How does a small helical protein grip a surface that is part hydrocarbon, part charge and part backbone? The target, an HTH arsR-type domain-containing protein from Planctomycetia, offers a largely apolar helical patch bordered by charged side chains, along with a strand and loop that present a tryptophan and main-chain hydrogen-bonding groups. A binder has to cover the apolar surface while satisfying the polar groups it buries.

Target sequence: MTDSKQAKACADLLQAIAEPNRIRIIECLRTGNKNVTELAKMLSVEIVNVSHHLGVLRQAHLVQDEKNGRFVVYSLNPKLFTNDGTKATYVDLGWCRLEIPYA

Starting binder, an 88-residue minibinder: SSEEELVTSLKTAVKNLKNLVEEDADPRVVLEAIVKAQQAFYKLLRVFGGMDEKQEEEAFKNAKKFAKLLKKAAEEEEEEERRRRREA

Here is the predicted structure of the unmutated complex.
């Protein structure tokens, strides 16, 4: 169970979410796939800022991207994110599991 | 405390965790650092309105319970390793 690789993976994932706008992006993506422009509007921040944060999240494998026509669409990585349908979305970080309840 | 204080607390907890992982610290110490980072995350999430007080308390309780299980597993692995060394 205790494994230095799992500890490192958990630390890297926690670092990727240790920023308010990255947390907000994750919350926005719970409701469906979105492009950078949609996220920037929802967060009321500049597109460059959102694009940077999406890069950090993608590097940590928390989000994935897909071409949809000429736009790139982002979604939560289903290997890390699960939900129970009514209570919360869970992020499995190996040595820890984060709970993000529905409002 | 303000959102800025909670962001700082979360970043500090994560930095401490990363340092402990790089030092290959005892798994039980690393697990305590993970719980502290989870607590800081939940407090910040509560400020965002994504979690109420009862949800925060339950989530933190679950984090501590999970860490206790992992610490027990680490203790069992350490005991098994000591047995193997005696038999070698």
């Amino acid at each position: 169970m205790t494994d230095s690789k799992q500890a490192k993976a958990c630390a890297d994932l926690l670092q990727a979410i240790a920023e308010p706008n990255r947390i907000r992006i994750i919350e926005c993506l719970r409701t469906g796939n979105k492009n950078v422009t949609e996220l920037a509007k929802m967060l009321s921040v500049e597109i460059v800022n959102v694009s940077h944060h999406l890069g950090v999240l993608r590097q940590a494998h928390l989000v994935q991207d897909e071409k949809n026509g000429r736009f790139v669409v982002y979604s939560l990585n289903p290997k890390l994110f699960t939900n129970d349908g009514t209570k919360a979305t869970y992020v499995d970080l190996g040595w820890c599991r984060l709970e993000i309840p529905y409002a | 405390s303000s959102e800025e204080e909670l962001v700082t607390s979360l970043k500090t907890a994560v930095k401490n965790l990363k340092n402990l992982v790089e030092e290959d610290a005892d798994p039980r110490v690393v697990l305590e650092a993970i719980v502290k980072a989870q607590q800081a995350f939940y407090k910040l999430l509560r400020v965002f309105g994504g979690m109420d007080e009862k949800q925060e308390e339950e989530a933190f309780k679950n984090a501590k319970k999970f860490a206790k299980l992992l610490k027990k597993a680490a203790e069992e692995e350490e005991e098994e390793e000591r047995r193997r060394r005696r038999e070698a």

All structures and binding changes here come from a computational model judging predicted interfaces, and none is measured. Each variant is compared with the reference, the best design so far, which is initially the starting binder. Changes always refer to binder residues. Binder helix 1 lies along the target's helical patch, helix 2 spans that patch and the strand, and helix 3 follows the strand and its loops.

Swapped into the reference, A59G is predicted to impair binding severely. Binder A59, in helix 3, rests against target E99, whereas with glycine the model cannot place the binder with any certainty. Losing the methyl group removes a contact and makes the helix more flexible, and either could contribute. The change is dropped.

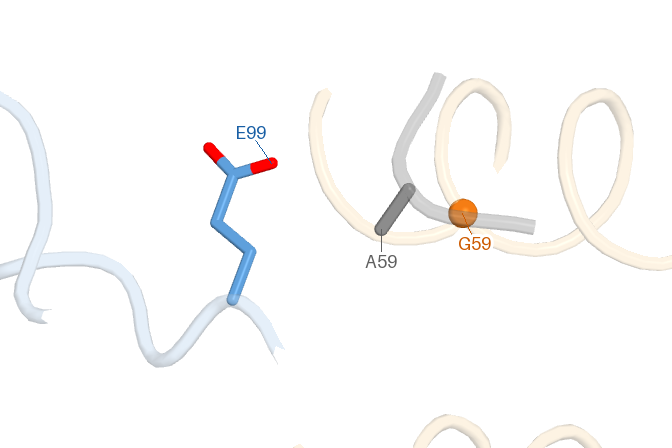
A59G near target E99, with the old side chain in gray, the new one in orange and target residues in blue. In every panel, a dashed line is a polar contact in that particular model; the discussion ignores those that don't recur across predictions.

For A59T, predicted binding goes down sharply. The fit of alanine against target E99 again gives way to an uncertain binding arrangement. Since both a smaller and a larger residue fail, the position may need alanine's exact size, or its preference for helices, which glycine and threonine both lack. A59 stays.

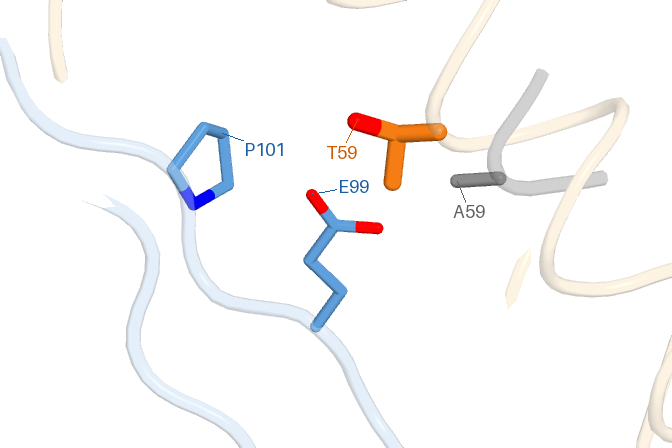
A59T with target E99 and P101.

If F48V is introduced, the predicted verdict for binding is improvement. At the end of helix 2, valine reaches the same target residues as phenylalanine: P20, I23 and R24. Elsewhere, binder F41 gains contact with target L14, while binder K18 loses its packing against target Q15. A compact apolar group seems sufficient here, and removing the ring may let helix 2 settle more comfortably. This variant becomes the reference.

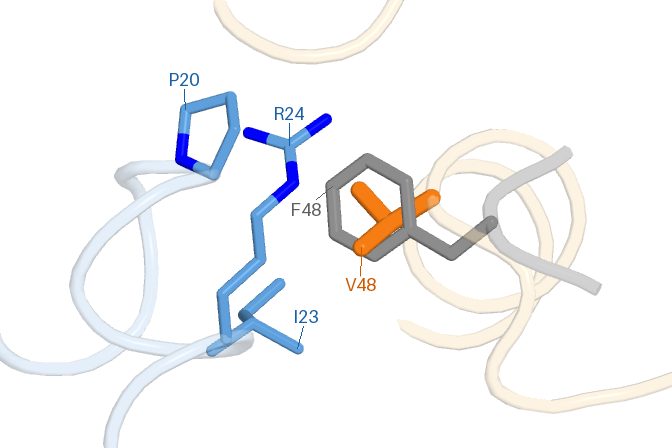
F48V with target P20, I23 and R24.

Variant Y42I behaves in the model as a badly compromised binder. Y42, in helix 2, hydrogen-bonds to the backbone of target E99. Isoleucine has no polar side-chain group to do so and makes no lasting target contact, and binder A59 also comes away from E99. The tyrosine appears to help hold both helices against the strand, and it is retained.

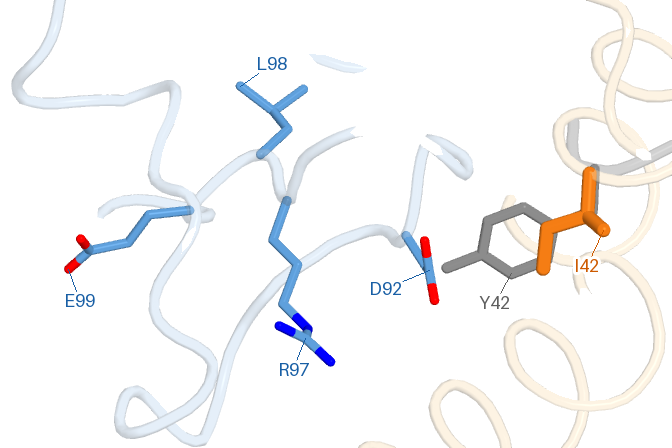
Y42I with target D92, R97, L98 and E99.

With I34A built in, the target is predicted to find the binder a much looser partner. I34, in helix 2, touches target A7 and W95, bridging a helix and the tryptophan loop. Alanine keeps neither contact, and binder F66 loses touch with target G94. The shorter side chain probably leaves a gap where these apolar surfaces meet. The reference is unchanged.

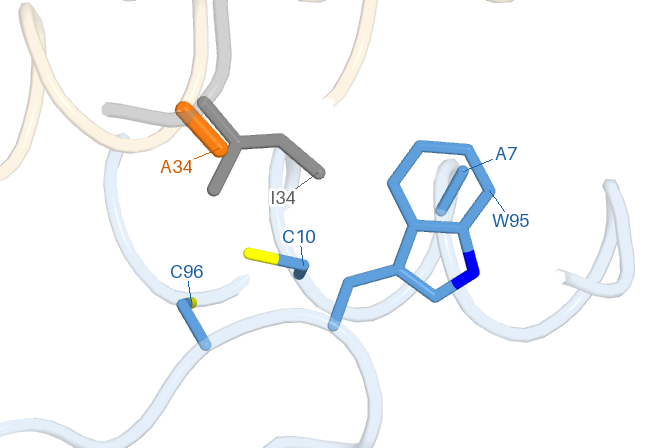
I34A with target A7, C10, W95 and C96.

Placed in the reference, Y42Q greatly weakens predicted binding. Glutamine can form hydrogen bonds, yet it neither reproduces the tyrosine's bond to the target E99 backbone nor finds another stable contact. The binder shifts: its V30 leaves target W95, its F41 leaves target L14, and its Q38 loses a hydrogen bond to the target R97 backbone. Taken with Y42I, this suggests that neither apolar bulk nor polarity is enough, and that the rigid ring is needed to deliver the hydroxyl. Y42 stays.

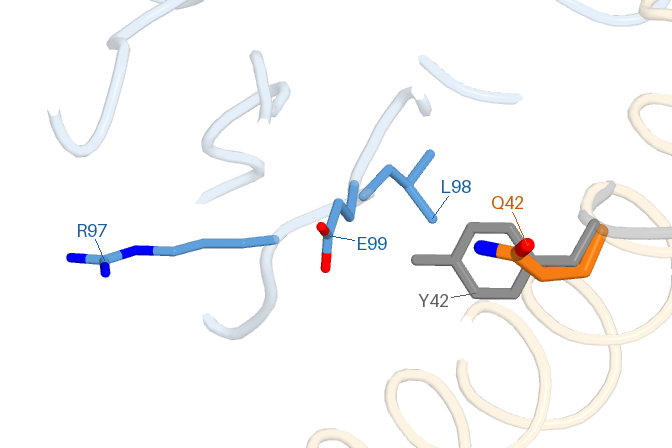
Y42Q with target R97, L98 and E99.

For E3V, predicted binding stays about where it is. E3, at the start of helix 1, lies against target P20 and forms a salt bridge with target R24. Valine keeps the proline contact and gives up the charge pair. A salt bridge at the rim competes with water, which may explain why its loss costs so little. The change is not adopted.

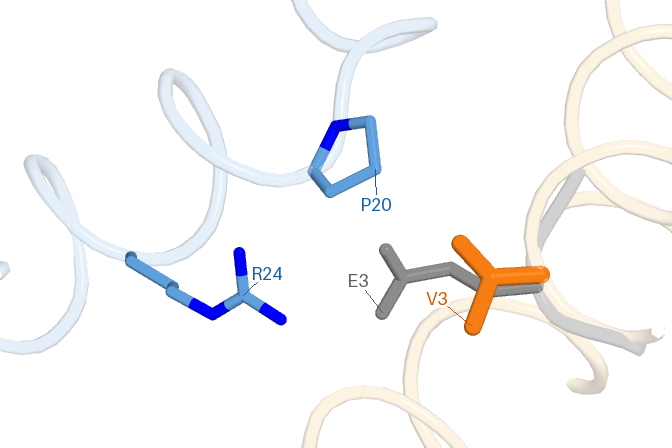
E3V with target P20 and R24.

Introducing G49A brings essentially no change in computed binding. G49, at the end of helix 2, only grazes target A103, while alanine meets target E27. Binder F41 gains target L98, and binder L45 trades target I100 for I23. The contacts look rearranged with no net benefit, so glycine remains.

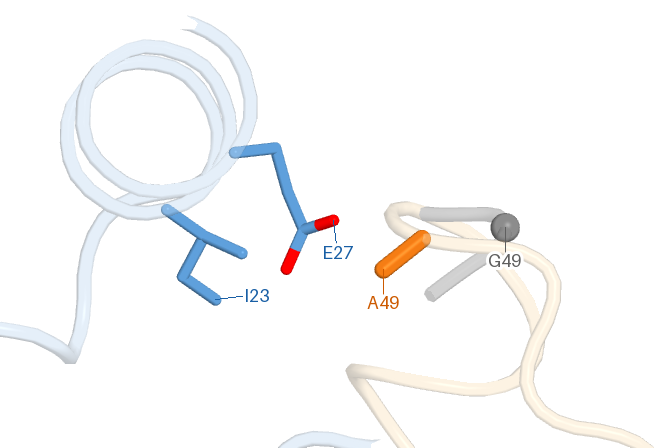
G49A with target I23 and E27.

Variant K11R is modelled as roughly equivalent to the reference. K11, in helix 1, makes only glancing contact with target A18. Arginine hydrogen-bonds to that residue's backbone but also brings its positive charge near target R22. The attraction and repulsion may cancel, and lysine is kept.

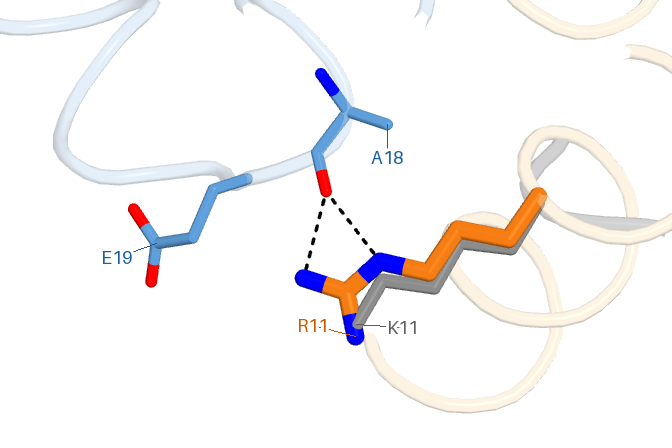
K11R with target A18 and E19.

If F66R is engineered in, the target is expected to find the binder a tighter partner. F66, in helix 3, sits against target G94 and W95. Arginine instead forms a salt bridge with target D92, hydrogen-bonds to the G94 backbone and lies along target C96 and R97. Contact with target L98 passes from binder Q38 to F41. The long chain and charged tip suit a loop edged by an acid and backbone carbonyls, apparently enough to outweigh the nearby positive charge of R97. The reference now carries F48V+F66R.

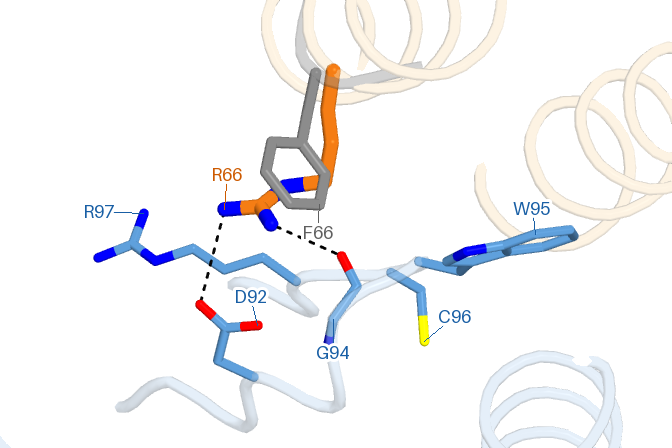
F66R with target D92, G94, W95, C96 and R97.

Swapped into this reference, Q55S makes little difference to predicted binding. Q55, in helix 3, touches target P101 and hydrogen-bonds to the backbone of target Y102. Serine holds neither interaction, and binder A59 loses contact with target E99. The contacts do not explain the tolerance, though the target's tail may be too mobile to contribute much. The A59 result is also a hint that the earlier failures there involve more than touching E99. Glutamine stays.

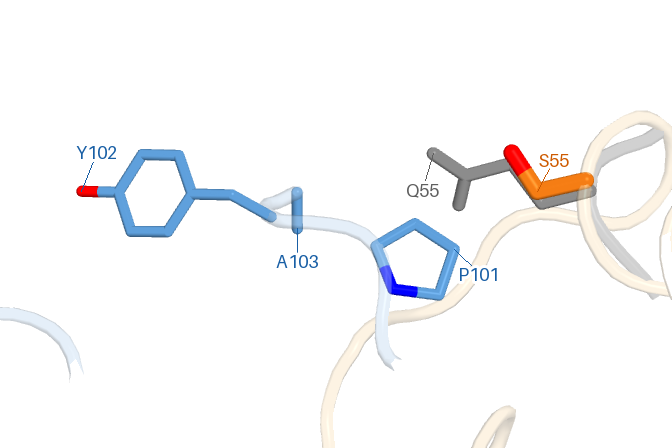
Q55S with target P101, Y102 and A103.

For V7T, predicted binding goes up. In helix 1, threonine rests against target P20 just as valine does, with no new hydrogen bond to the target. Further along the helix, binder K11 now presses against target A18 and binder K18 regains its packing with target Q15. Trading a methyl for a hydroxyl may subtly reseat the helix, although the local contact alone does not account for the gain. The reference becomes F48V+F66R+V7T.

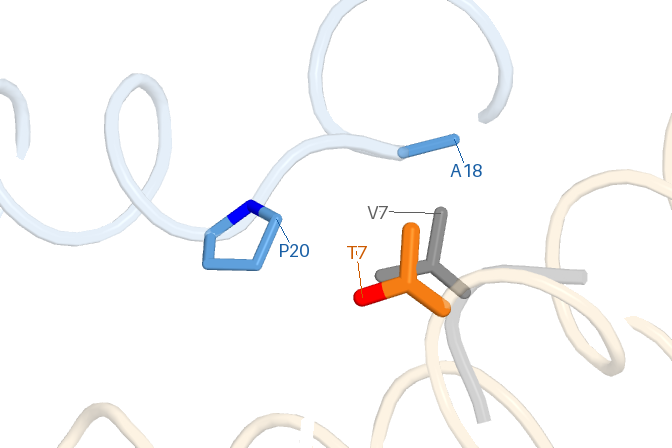
V7T with target A18 and P20.

If L17I is introduced, the computed verdict is no appreciable change. Both isomers contact target A11 from helix 1. Binder L10 gains target L14, and binder V14 and K18 gain target A11, but binder T7 leaves target P20 and K18 loses both its packing and its hydrogen bond with target Q15. These gains and losses plausibly balance, and leucine is retained.

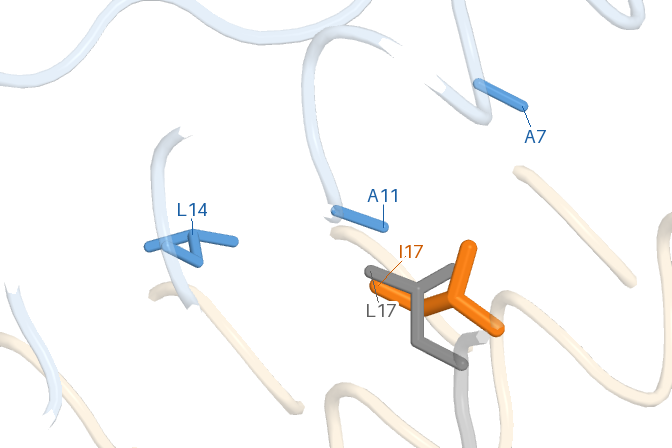
L17I with target A7, A11 and L14.

Variant L31D behaves as a poorer binder in the prediction. L31, in helix 2, covers target W95, whereas aspartate hydrogen-bonds to target T2. Binder V30 also loses W95, and binder A59 and N62 lose their contact and hydrogen bond, respectively, with target E99. A polar link to the target's N-terminal end seems a poor exchange for hydrocarbon against the indole ring. The change is dropped.

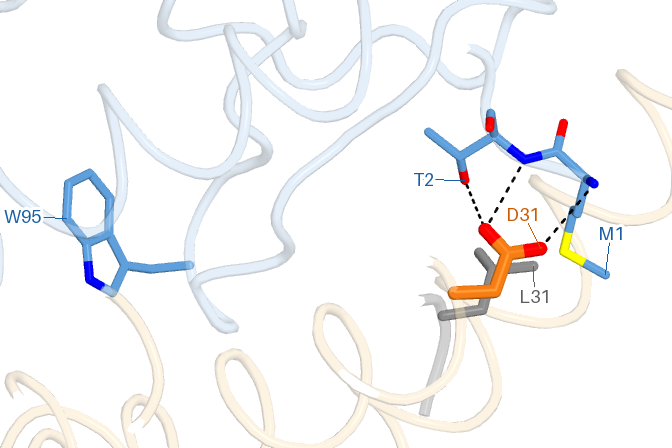
L31D with target M1, T2 and W95.

With L10I in place, the target is predicted to find much the same partner as before. Isoleucine preserves leucine's contact from helix 1 to target A18. Binder I34 gains target C10, while binder K11 loses A18. Either branching pattern appears to serve on this small apolar surface, and the reference stands.

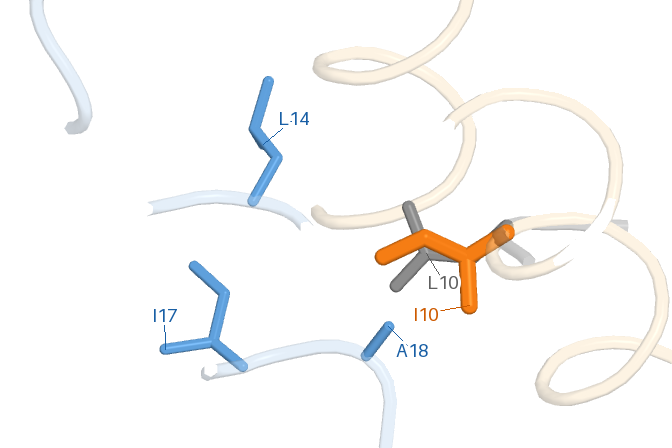
L10I with target L14, I17 and A18.

Swapped into the reference, V30L leaves predicted binding about the same. V30, in helix 2, touches target W95, and the longer leucine also reaches target A7. Binder I34 gains target A7 and C10, and binder K18 gains target A11. However, binder K11 leaves target A18, and binder Q38 loses its hydrogen bond to the target R97 backbone. The extra packing may be offset by these losses, so valine stays.

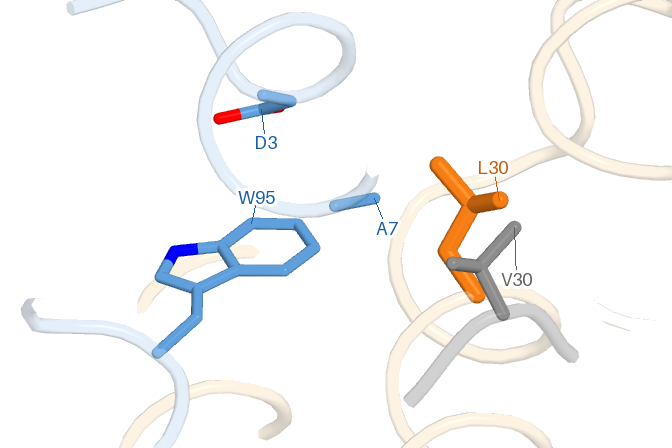
V30L with target D3, A7 and W95.

The best design overall is V7T+F48V+F66R. It has a confidently modelled interface and is predicted to bind far better than the starting binder.

Final sequence: SSEEELTTSLKTAVKNLKNLVEEDADPRVVLEAIVKAQQAFYKLLRVVGGMDEKQEEEAFKNAKKRAKLLKKAAEEEEEEERRRRREA

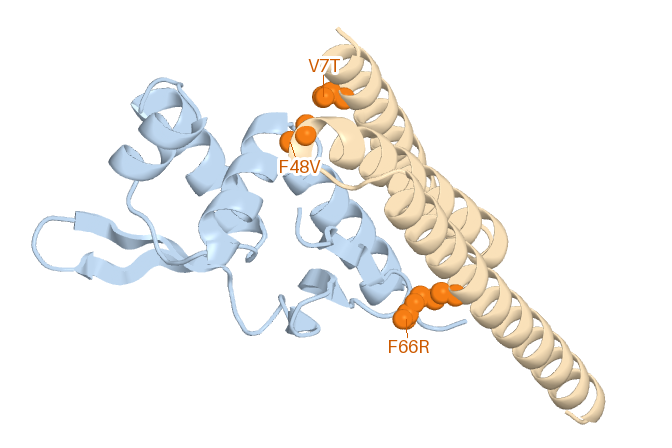
The final complex, with the target in pale blue, the binder in pale orange and side chains that differ from the start as orange spheres.

For this target, the predictions favor an apolar core fastened by well-placed polar groups along the strand. Binder I34 and L31, with V30 alongside, should supply aliphatic bulk around target W95. Position 42 favors tyrosine, bonded to the backbone of target E99, and position 59 favors alanine beside the same residue. Arginine at binder position 66 suits target D92 and the G94 backbone. Near target P20, compact side chains are preferred, with valine at binder position 48 and threonine at 7. Binder F41 over target L14, I17 and I23, and the hydrogen bonds from binder Q38 and N62, complete the modelled interface, though their importance is untested.

The predictions argue against shrinking I34, putting an acid at 31, replacing Y42 with isoleucine or glutamine, and placing glycine or threonine at 59. Binder positions 3, 10, 11, 17, 30, 49 and 55 tolerate the substitutions tried without a clear gain. An added contact is therefore no guarantee of better predicted binding, especially when it brings like charges together or displaces an interaction elsewhere.